Target: AlpA family transcriptional regulator, from unclassified Acidovorax: MHASSAIEASGTRILRLPDTLKKTGLSKSGIYQRIRARTFPQPVRLGARAVGFVEREVDAFLSELMAKRTHAEGAKR
Starting nanobody, numbered sequentially along the chain: QVQLVESGGGLVQAGGSLRLSCAASGRTFSDYNMAWFRQAPGKEREFVAAVVFNDITFYADSVKGRFTISRDNAKNTVFLQMNSLKPEDTAVYYCAAADFDYDIGDPSLAEYWGQGTQVTVSS

Predicted complex (target, then binder):
């Protein structure tokens, strides 16, 4: 389990589901649907009895959404 | 609200196998993490297995390698395949639905419980 110590040292954070919902604005159903479809960062194990999301991966997901909006708006012209 | 009904329990010889099913009805089954717990007489309810975010599984140490949890979202069903059963596995088995992402297996975090199915393993 080297990821948790490296994450703290590098400034990378692990988000639990409530903070992931707050950050993305997605509903719980929206997150689960996207995990099933592999269109959202997959959760990681955090030990014997926990899971979470890597914040940098969630941030990348949001950046991709913003980029899609820009490309789609440009293409419509 | 979700209603959970367990089935598949029974009497089995040590070394045998059983497959438990938990049928869910009501709103969105696929939005819950699912777990099995068990309770022997005079003991506290204990965690057995969970499936989280559809495909991440956790097991109590006492059942690792013998039990397998799985879910079928199309059928709104979660399963517990129990192999190499021991008399110590004798208990009422409960299905639970919860929103846990840490302290997985804490029964206080379960939102819905089934009524339980008895598993008895004889020597």
């Amino acid at each position: 389990m080297h990821a948790s110590s490296a994450i703290e040292a590098s400034g990378t954070r692990i988000l639990r589901l409530p903070d992931t919902l707050k950050k993305t604005g997605l509903s719980k159903s929206g997150i689960y649907q996207r995990i099933r479809a592999r269109t959202f960062p997959q959760p990681v194990r955090l030990g014997a009895r926990a899971v979470g999301f890597v914040e940098r991966e969630v941030d990348a997901f949001l950046s991709e959404l913003m980029a899609k909006r820009t490309h789609a708006e440009g293409a419509k012209r | 609200q979700v209603q959970l009904v367990e089935s598949g329990g029974g009497l089995v010889q040590a070394g045998g196998s059983l497959r438990l099913s938990c049928a869910a009805s009501g709103r969105t089954f696929s939005d819950y993490n699912m777990a099995w717990f068990r309770q022997a007489p005079g003991k506290e309810r204990e965690f057995v297995a969970a499936v989280v975010f559809n495909d991440i599984t956790f097991y109590a140490d006492s059942v690792k390698g013998r039990f397998t949890i799985s879910r079928d979202n199309a059928k709104n069903t979660v399963f517990l395949q129990m192999n190499s059963l021991k008399p110590e596995d004798t208990a009422v088995y409960y299905c639970a639905a919860a929103d846990f992402d840490y302290d997985i297996g804490d029964p206080s975090l379960a939102e819905y419980w089934g009524q339980g199915t008895q598993v008895t393993v004889s020597s």

No binding was measured for anything described here; every structure and every effect is a computed prediction.

### Variant 1: S30D and V52M

Q: In the starting design, the first reference, Ser30 in CDR1 hydrogen-bonds to the target's Arg36 through both backbone and side chain. Val52 in CDR2 only grazes the target's Val51. What happens when the mutations S30D and V52M are made together?

A: The pair is strongly disfavored by the calculation, and the reference stays. The model settles on no reliable pose, so there are no new contacts to read. An acid near Arg36 looks sensible on charge alone, so the contacts leave this result unexplained.

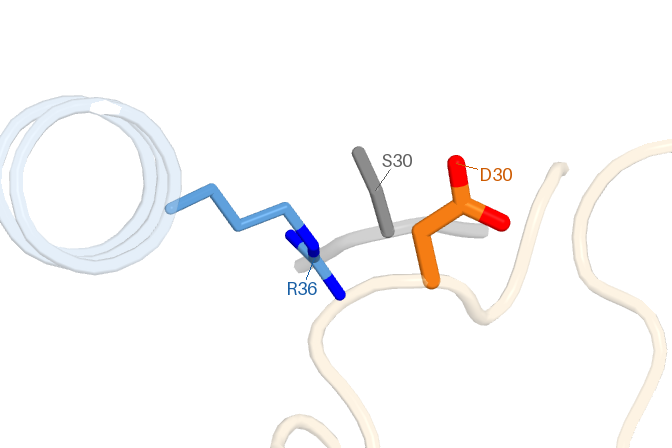
S30D beside the target's Arg36, with the old side chain in gray, the new one in orange and the target's residue in blue. Each close-up shows one of several predicted models, with close polar atoms joined by dashes; the discussion ignores those that don't recur across predictions.

### Variant 2: D99Y and L109D

Q: Asp99 in CDR3 forms a salt bridge with the target's Lys28. Leu109, also in CDR3, has no steady contact with the target. How do D99Y and L109D fare together?

A: This variant outperforms the reference in silico and replaces it. Tyr99 lies against the target's Lys28 and Tyr32, while the binder's Asp101 now forms a salt bridge with Lys28 and touches Pro18. Asn33 also reaches Tyr32. Some CDR1 contacts disappear, including Asp31's hydrogen bond to Ser29. Perhaps the new aromatic surface helps while Asp101 still answers the lysine's charge; Asp109 touches nothing steadily, and its share is unknown.

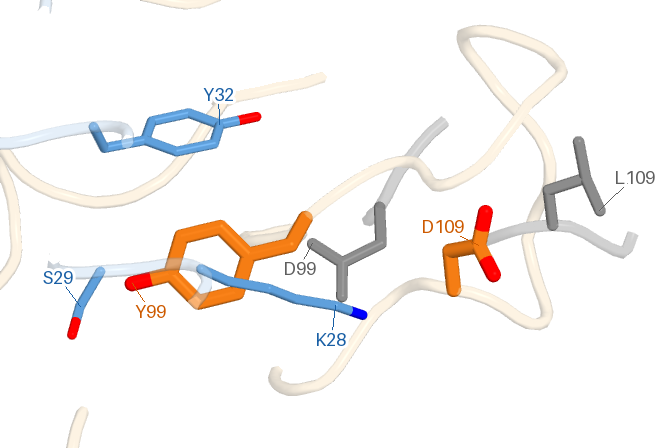
D99Y and L109D, drawn with the target's Lys28, Ser29 and Tyr32.

### Variant 3: I104L and G105F

Q: Ile104 in CDR3 hydrogen-bonds through its backbone to the target's Arg49 and rests against that residue. Its neighbor Gly105 makes only slight contact with Arg49. What do I104L and G105F do?

A: Predicted affinity is much lower, and the reference is kept. No trustworthy pose emerges. A likely factor is size: phenylalanine is far bulkier than glycine at a spot close to the target, though the leucine change cannot be ruled out.

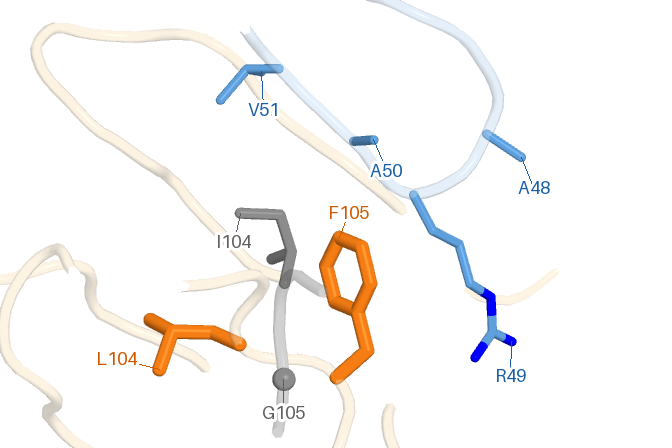
I104L and G105F near the target's Ala48, Arg49, Ala50 and Val51.

### Variant 4: S30D and D101W

Q: Ser30 now has only a light touch on the target's Arg36. Asp101 pairs its charge with Lys28 and sits against Pro18. What follows from S30D and D101W?

A: The variant underperforms the reference by a wide margin in silico, so neither mutation is carried forward. The binding pose is again unreliable. Tryptophan cannot supply the negative charge that Asp101 offers Lys28, which may contribute, but S30D is present too.

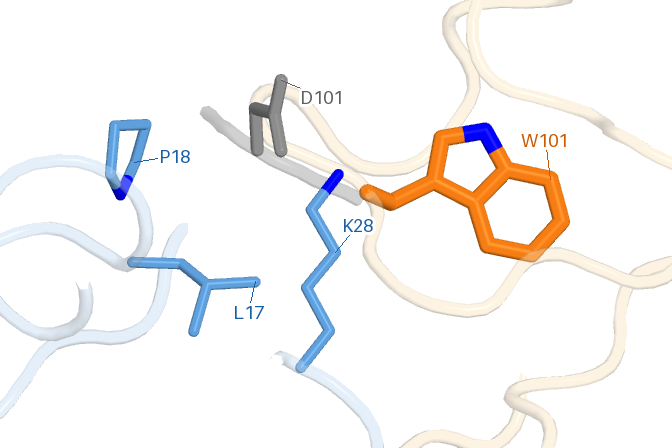
D101W laid onto the earlier design's pose, with the target's Leu17, Pro18 and Lys28.

### Variant 5: N54W and I56W

Q: Two CDR2 residues change here. Asn54 lies against the target's Arg36, and Ile56 against Val51. What is the effect of N54W and I56W?

A: The calculation favors this pair, which becomes the new reference. Trp54 now touches the target's Tyr32, Ile35 and Arg36, while Trp56 covers Pro43, Val44, Arg45 and Val51. The probable reason is size: two broad aromatic side chains bury more of this mixed surface than the residues they replace.

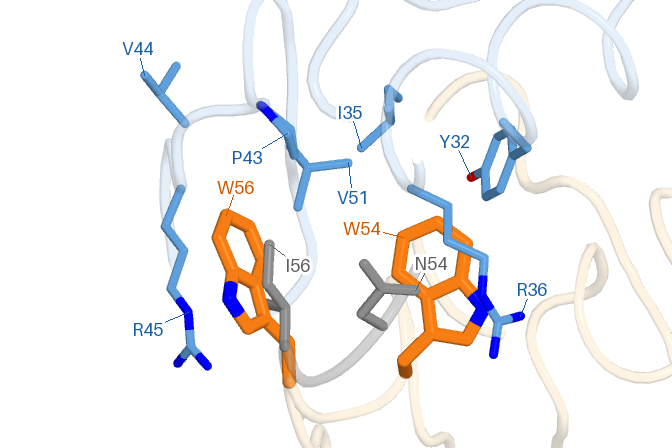
N54W and I56W over the target's Tyr32, Ile35, Arg36, Pro43, Val44, Arg45 and Val51.

### Variant 6: Y102D and D103S

Q: Tyr102 in CDR3 makes a backbone hydrogen bond to the target's Arg16 and rests on Arg16 and Pro18. Asp103 makes only marginal contact with Arg16 and Arg49. How do Y102D and D103S change the prediction?

A: They are predicted to weaken binding, and the reference stands. Asp102 keeps the backbone hydrogen bond and adds a salt bridge with Arg16, and nearby CDR3 residues gain contacts as well. Ser103 barely meets Arg49. The lost aromatic bulk of Tyr102 may outweigh the added charge pairing, but the contacts alone do not settle it.

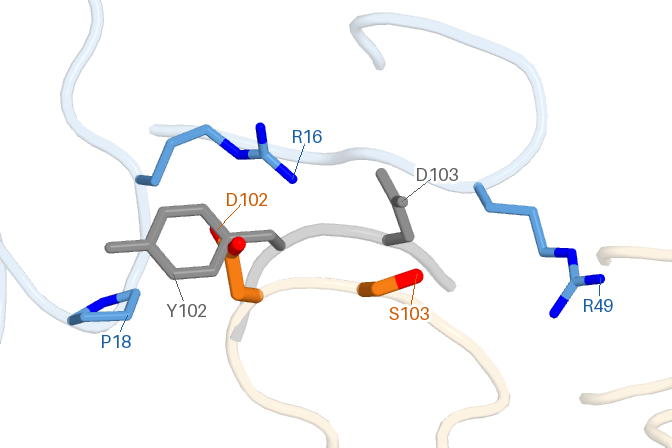
Y102D and D103S, with the target's Arg16, Pro18 and Arg49.

### Variant 7: S30Y and N33I

Q: Ser30 lies at the edge of the target's Arg36, while Asn33, also in CDR1, hydrogen-bonds to Tyr32 and packs against it. Where do S30Y and N33I lead?

A: Predicted affinity is lower, so both mutations are dropped. Tyr30 does gain contact with Arg36, including a backbone hydrogen bond. Ile33 still touches Tyr32 but has no polar group to hydrogen-bond with it, and the binder's Trp54 loses its contact there. Weaker engagement of Tyr32 is a plausible cause.

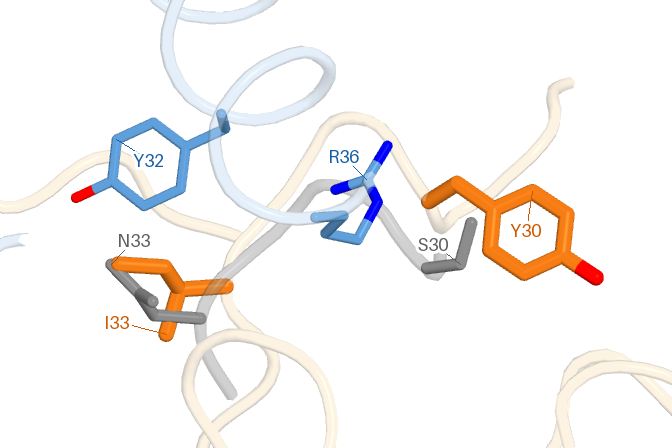
S30Y and N33I beside the target's Tyr32 and Arg36.

### Variant 8: W56F and D101S

Q: Trp56 covers the target's Pro43, Val44, Arg45 and Val51, and Asp101 holds its salt bridge with Lys28. What do W56F and D101S do to this arrangement?

A: The variant is predicted to weaken binding greatly, leaving the reference in place. Phe56 still reaches the same four residues, but Ser101 has no steady contact, and Asp31 loses its hold on the target's Gln33. The missing charge pair with Lys28 is a reasonable suspect, though the smaller ring at 56 may also matter.

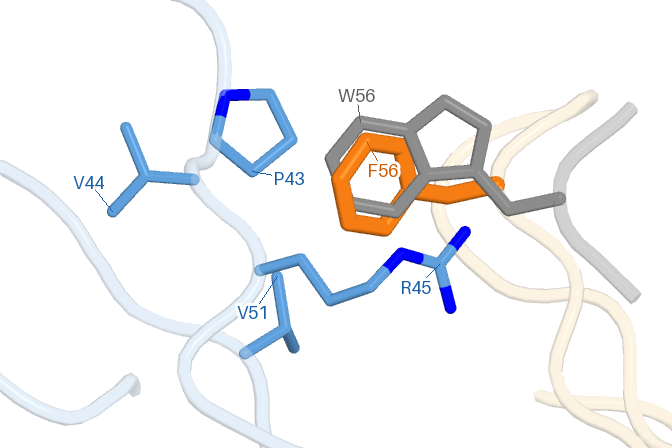
W56F against the target's Pro43, Val44, Arg45 and Val51.

### Variant 9: Y99D, Y102R and I104M

Q: Three CDR3 residues change at once. Tyr99 touches the target's Lys28, Ser29 and Tyr32; Tyr102 meets Arg16 and Pro18; Ile104 is anchored at Arg49. How do Y99D, Y102R and I104M score together?

A: They are heavily disfavored by the calculation, and the reference does not change. The interface cannot be modelled with confidence. Arg102 would place positive charge near the target's Arg16, a likely repulsion, but the trio cannot be separated.

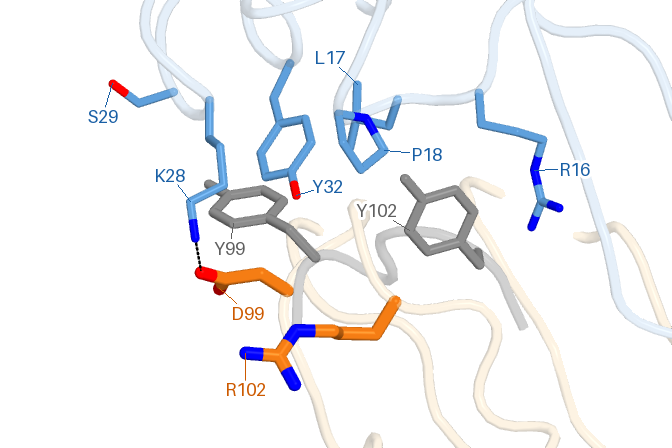
Y99D and Y102R, with the target's Arg16, Leu17, Pro18, Lys28, Ser29 and Tyr32.

### Variant 10: F53L, F58L and Y99F

Q: Phe53 in CDR2 sits among the target's Tyr32, Ile35, Pro43 and Val51. Phe58 lies on Ala48 and Arg49, and Tyr99 on Lys28, Ser29 and Tyr32. What becomes of F53L, F58L and Y99F?

A: Predicted affinity is about level with the reference, which is retained. Phe99 keeps all of Tyr99's contacts, suggesting that the ring matters more than the hydroxyl. Leu53 keeps only Tyr32 and Pro43, Leu58 just brushes Ala48, and Trp56 loses Pro43 and Val44. Why these losses carry no clear cost is not evident.

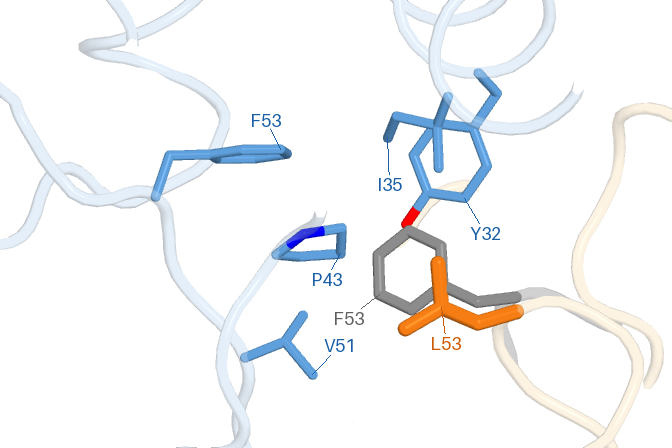
F53L near the target's Tyr32, Ile35, Pro43, Val51 and Phe53.

### Variant 11: F58Y and D101G

Q: Phe58 rests on the target's Ala48 and Arg49, and Asp101 bridges to Lys28. What is the result of F58Y and D101G?

A: In silico, the variant falls far short of the reference, which remains. No dependable pose is found. Glycine has no side chain to pair with Lys28, a probable weakness, while the part played by Tyr58 stays open.

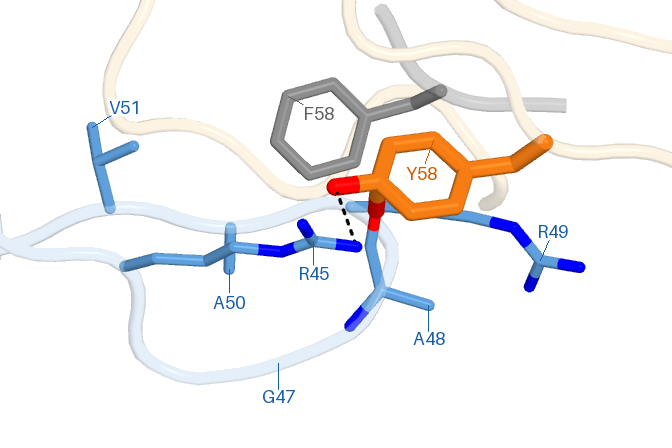
F58Y, with the target's Arg45, Gly47, Ala48, Arg49, Ala50 and Val51.

### Variant 12: F53Y and Y99D

Q: Phe53 occupies its largely greasy site beside the target's Ile35, Pro43 and Val51, with Tyr32 also in reach. Tyr99 covers Lys28, Ser29 and Tyr32. How do F53Y and Y99D perform?

A: Predicted affinity drops sharply, and neither mutation is kept. The modelled complex is too uncertain to give contacts. Tyr53 may bring an unwelcome polar group to a mostly nonpolar site, while Asp99 gives up an aromatic ring; either could contribute.

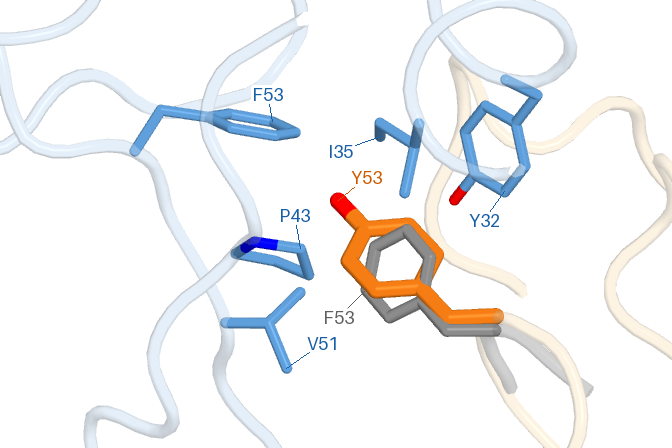
F53Y laid onto the earlier design's pose, with the target's Tyr32, Ile35, Pro43, Val51 and Phe53.

### Variant 13: S30H and W56Y

Q: Ser30 has slight contact with the target's Arg36, and Trp56 spans Pro43, Val44, Arg45 and Val51. What do S30H and W56Y bring?

A: They are predicted to weaken binding by a large amount, so the reference holds. His30 touches Arg36 no more than serine did. Tyr56 hydrogen-bonds to the backbone of Pro43 but loses Val44, Arg45 and Val51. Reduced aromatic coverage is the likelier explanation.

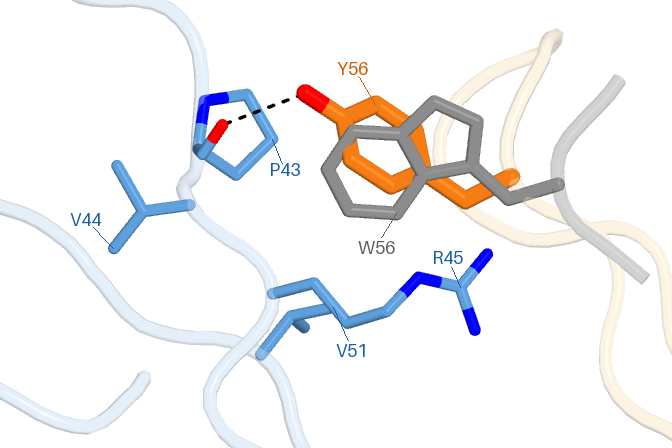
W56Y beside the target's Pro43, Val44, Arg45 and Val51.

### Variant 14: N33D and W54F

Q: Asn33 hydrogen-bonds to the target's Tyr32, and Trp54 spreads over Tyr32, Ile35 and Arg36. What happens with N33D and W54F?

A: The calculation disfavors the pair by a wide margin, and the reference is unchanged. Asp33 preserves both the hydrogen bond and the packing on Tyr32. Phe54 instead touches only Pro43, so the smaller ring's lost coverage probably hurts.

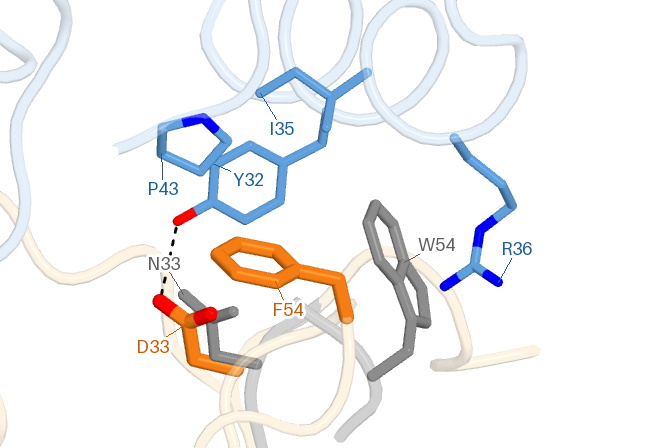
N33D and W54F, with the target's Tyr32, Ile35, Arg36 and Pro43.

### Variant 15: N33D and F58H

Q: Asn33 again starts from its contacts with the target's Tyr32, and Phe58 from Ala48 and Arg49. How do N33D and F58H compare with the reference?

A: The variant greatly underperforms in silico and is set aside. Its pose is not reliable. Histidine is more polar than phenylalanine and may suit this packed site less well, but N33D could share the blame.

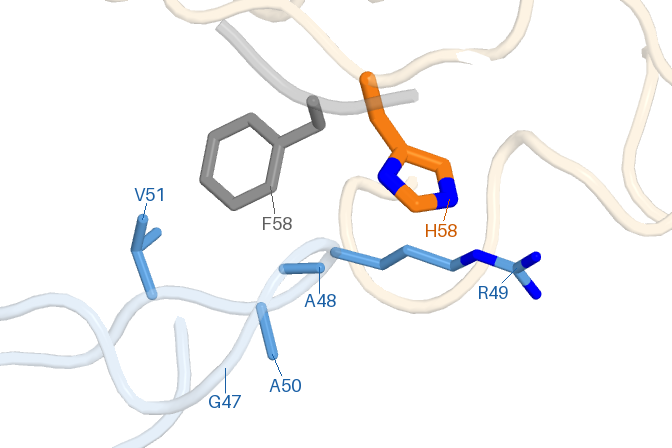
F58H near the target's Gly47, Ala48, Arg49, Ala50 and Val51.

### Variant 16: S30A, D55S and Y59W

Q: Ser30 only skims the target's Arg36, while Asp55 and Tyr59 in CDR2 make no steady contact. What do S30A, D55S and Y59W do as a set?

A: Predicted affinity is higher, and all three mutations enter the reference. Even so, Ala30 still only skims Arg36, Ser55 touches nothing steadily, and Trp59 just reaches Arg49. These small changes do not explain the gain, and no single mutation can be credited.

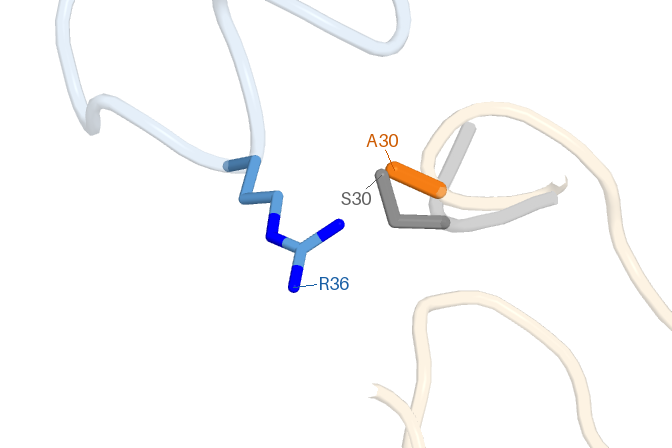
S30A beside the target's Arg36.

### What this target wants from a binder

The last variant is the overall best, predicted to bind far more strongly than the starting design, with a confident modelled interface. It carries S30A, N54W, D55S, I56W, Y59W, D99Y and L109D.

Final design: QVQLVESGGGLVQAGGSLRLSCAASGRTFADYNMAWFRQAPGKEREFVAAVVFWSWTFWADSVKGRFTISRDNAKNTVFLQMNSLKPEDTAVYYCAAAYFDYDIGDPSDAEYWGQGTQVTVSS

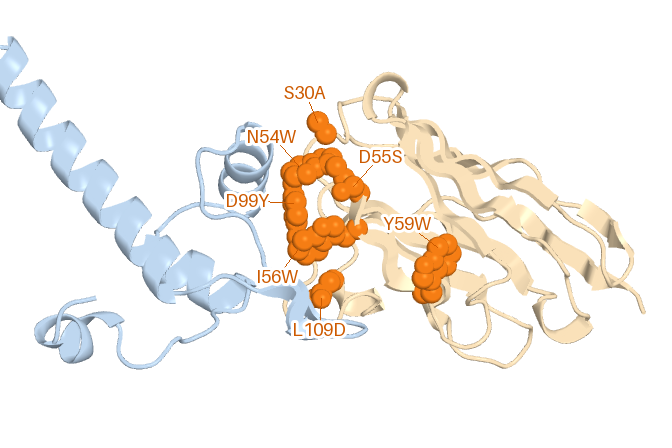
The whole final complex, with the target in pale blue, the binder in pale orange and the side chains that differ from the start as orange spheres.

The predictions favor wide aromatic coverage from CDR2. Trp54 spans the target's Tyr32, Ile35 and Arg36, and Trp56 spans Pro43 to Arg45 plus Val51. Smaller rings at either position appear only in losing variants, always with a second mutation. Phe53 and Phe58 fill neighboring sites; leucine at both is tolerated in one neutral trio, whereas the more polar replacements tried there accompany large losses.

In CDR3, position 99 favors an aromatic residue over Lys28 and Tyr32, and position 101 an acid facing Lys28. Every replacement of Asp101 coincides with a large predicted loss, though never alone. Tyr102 suits Arg16 and Pro18 better than the charged residues tried, and Ile104 is best left at Arg49.

In CDR1, Asn33 is worth keeping for Tyr32. Position 30 seems to want something small: aspartate, tyrosine and histidine all sit in losing variants, while alanine sits in a winning one. Charge matching alone is a poor guide here, since added acids near the target's arginines did not help.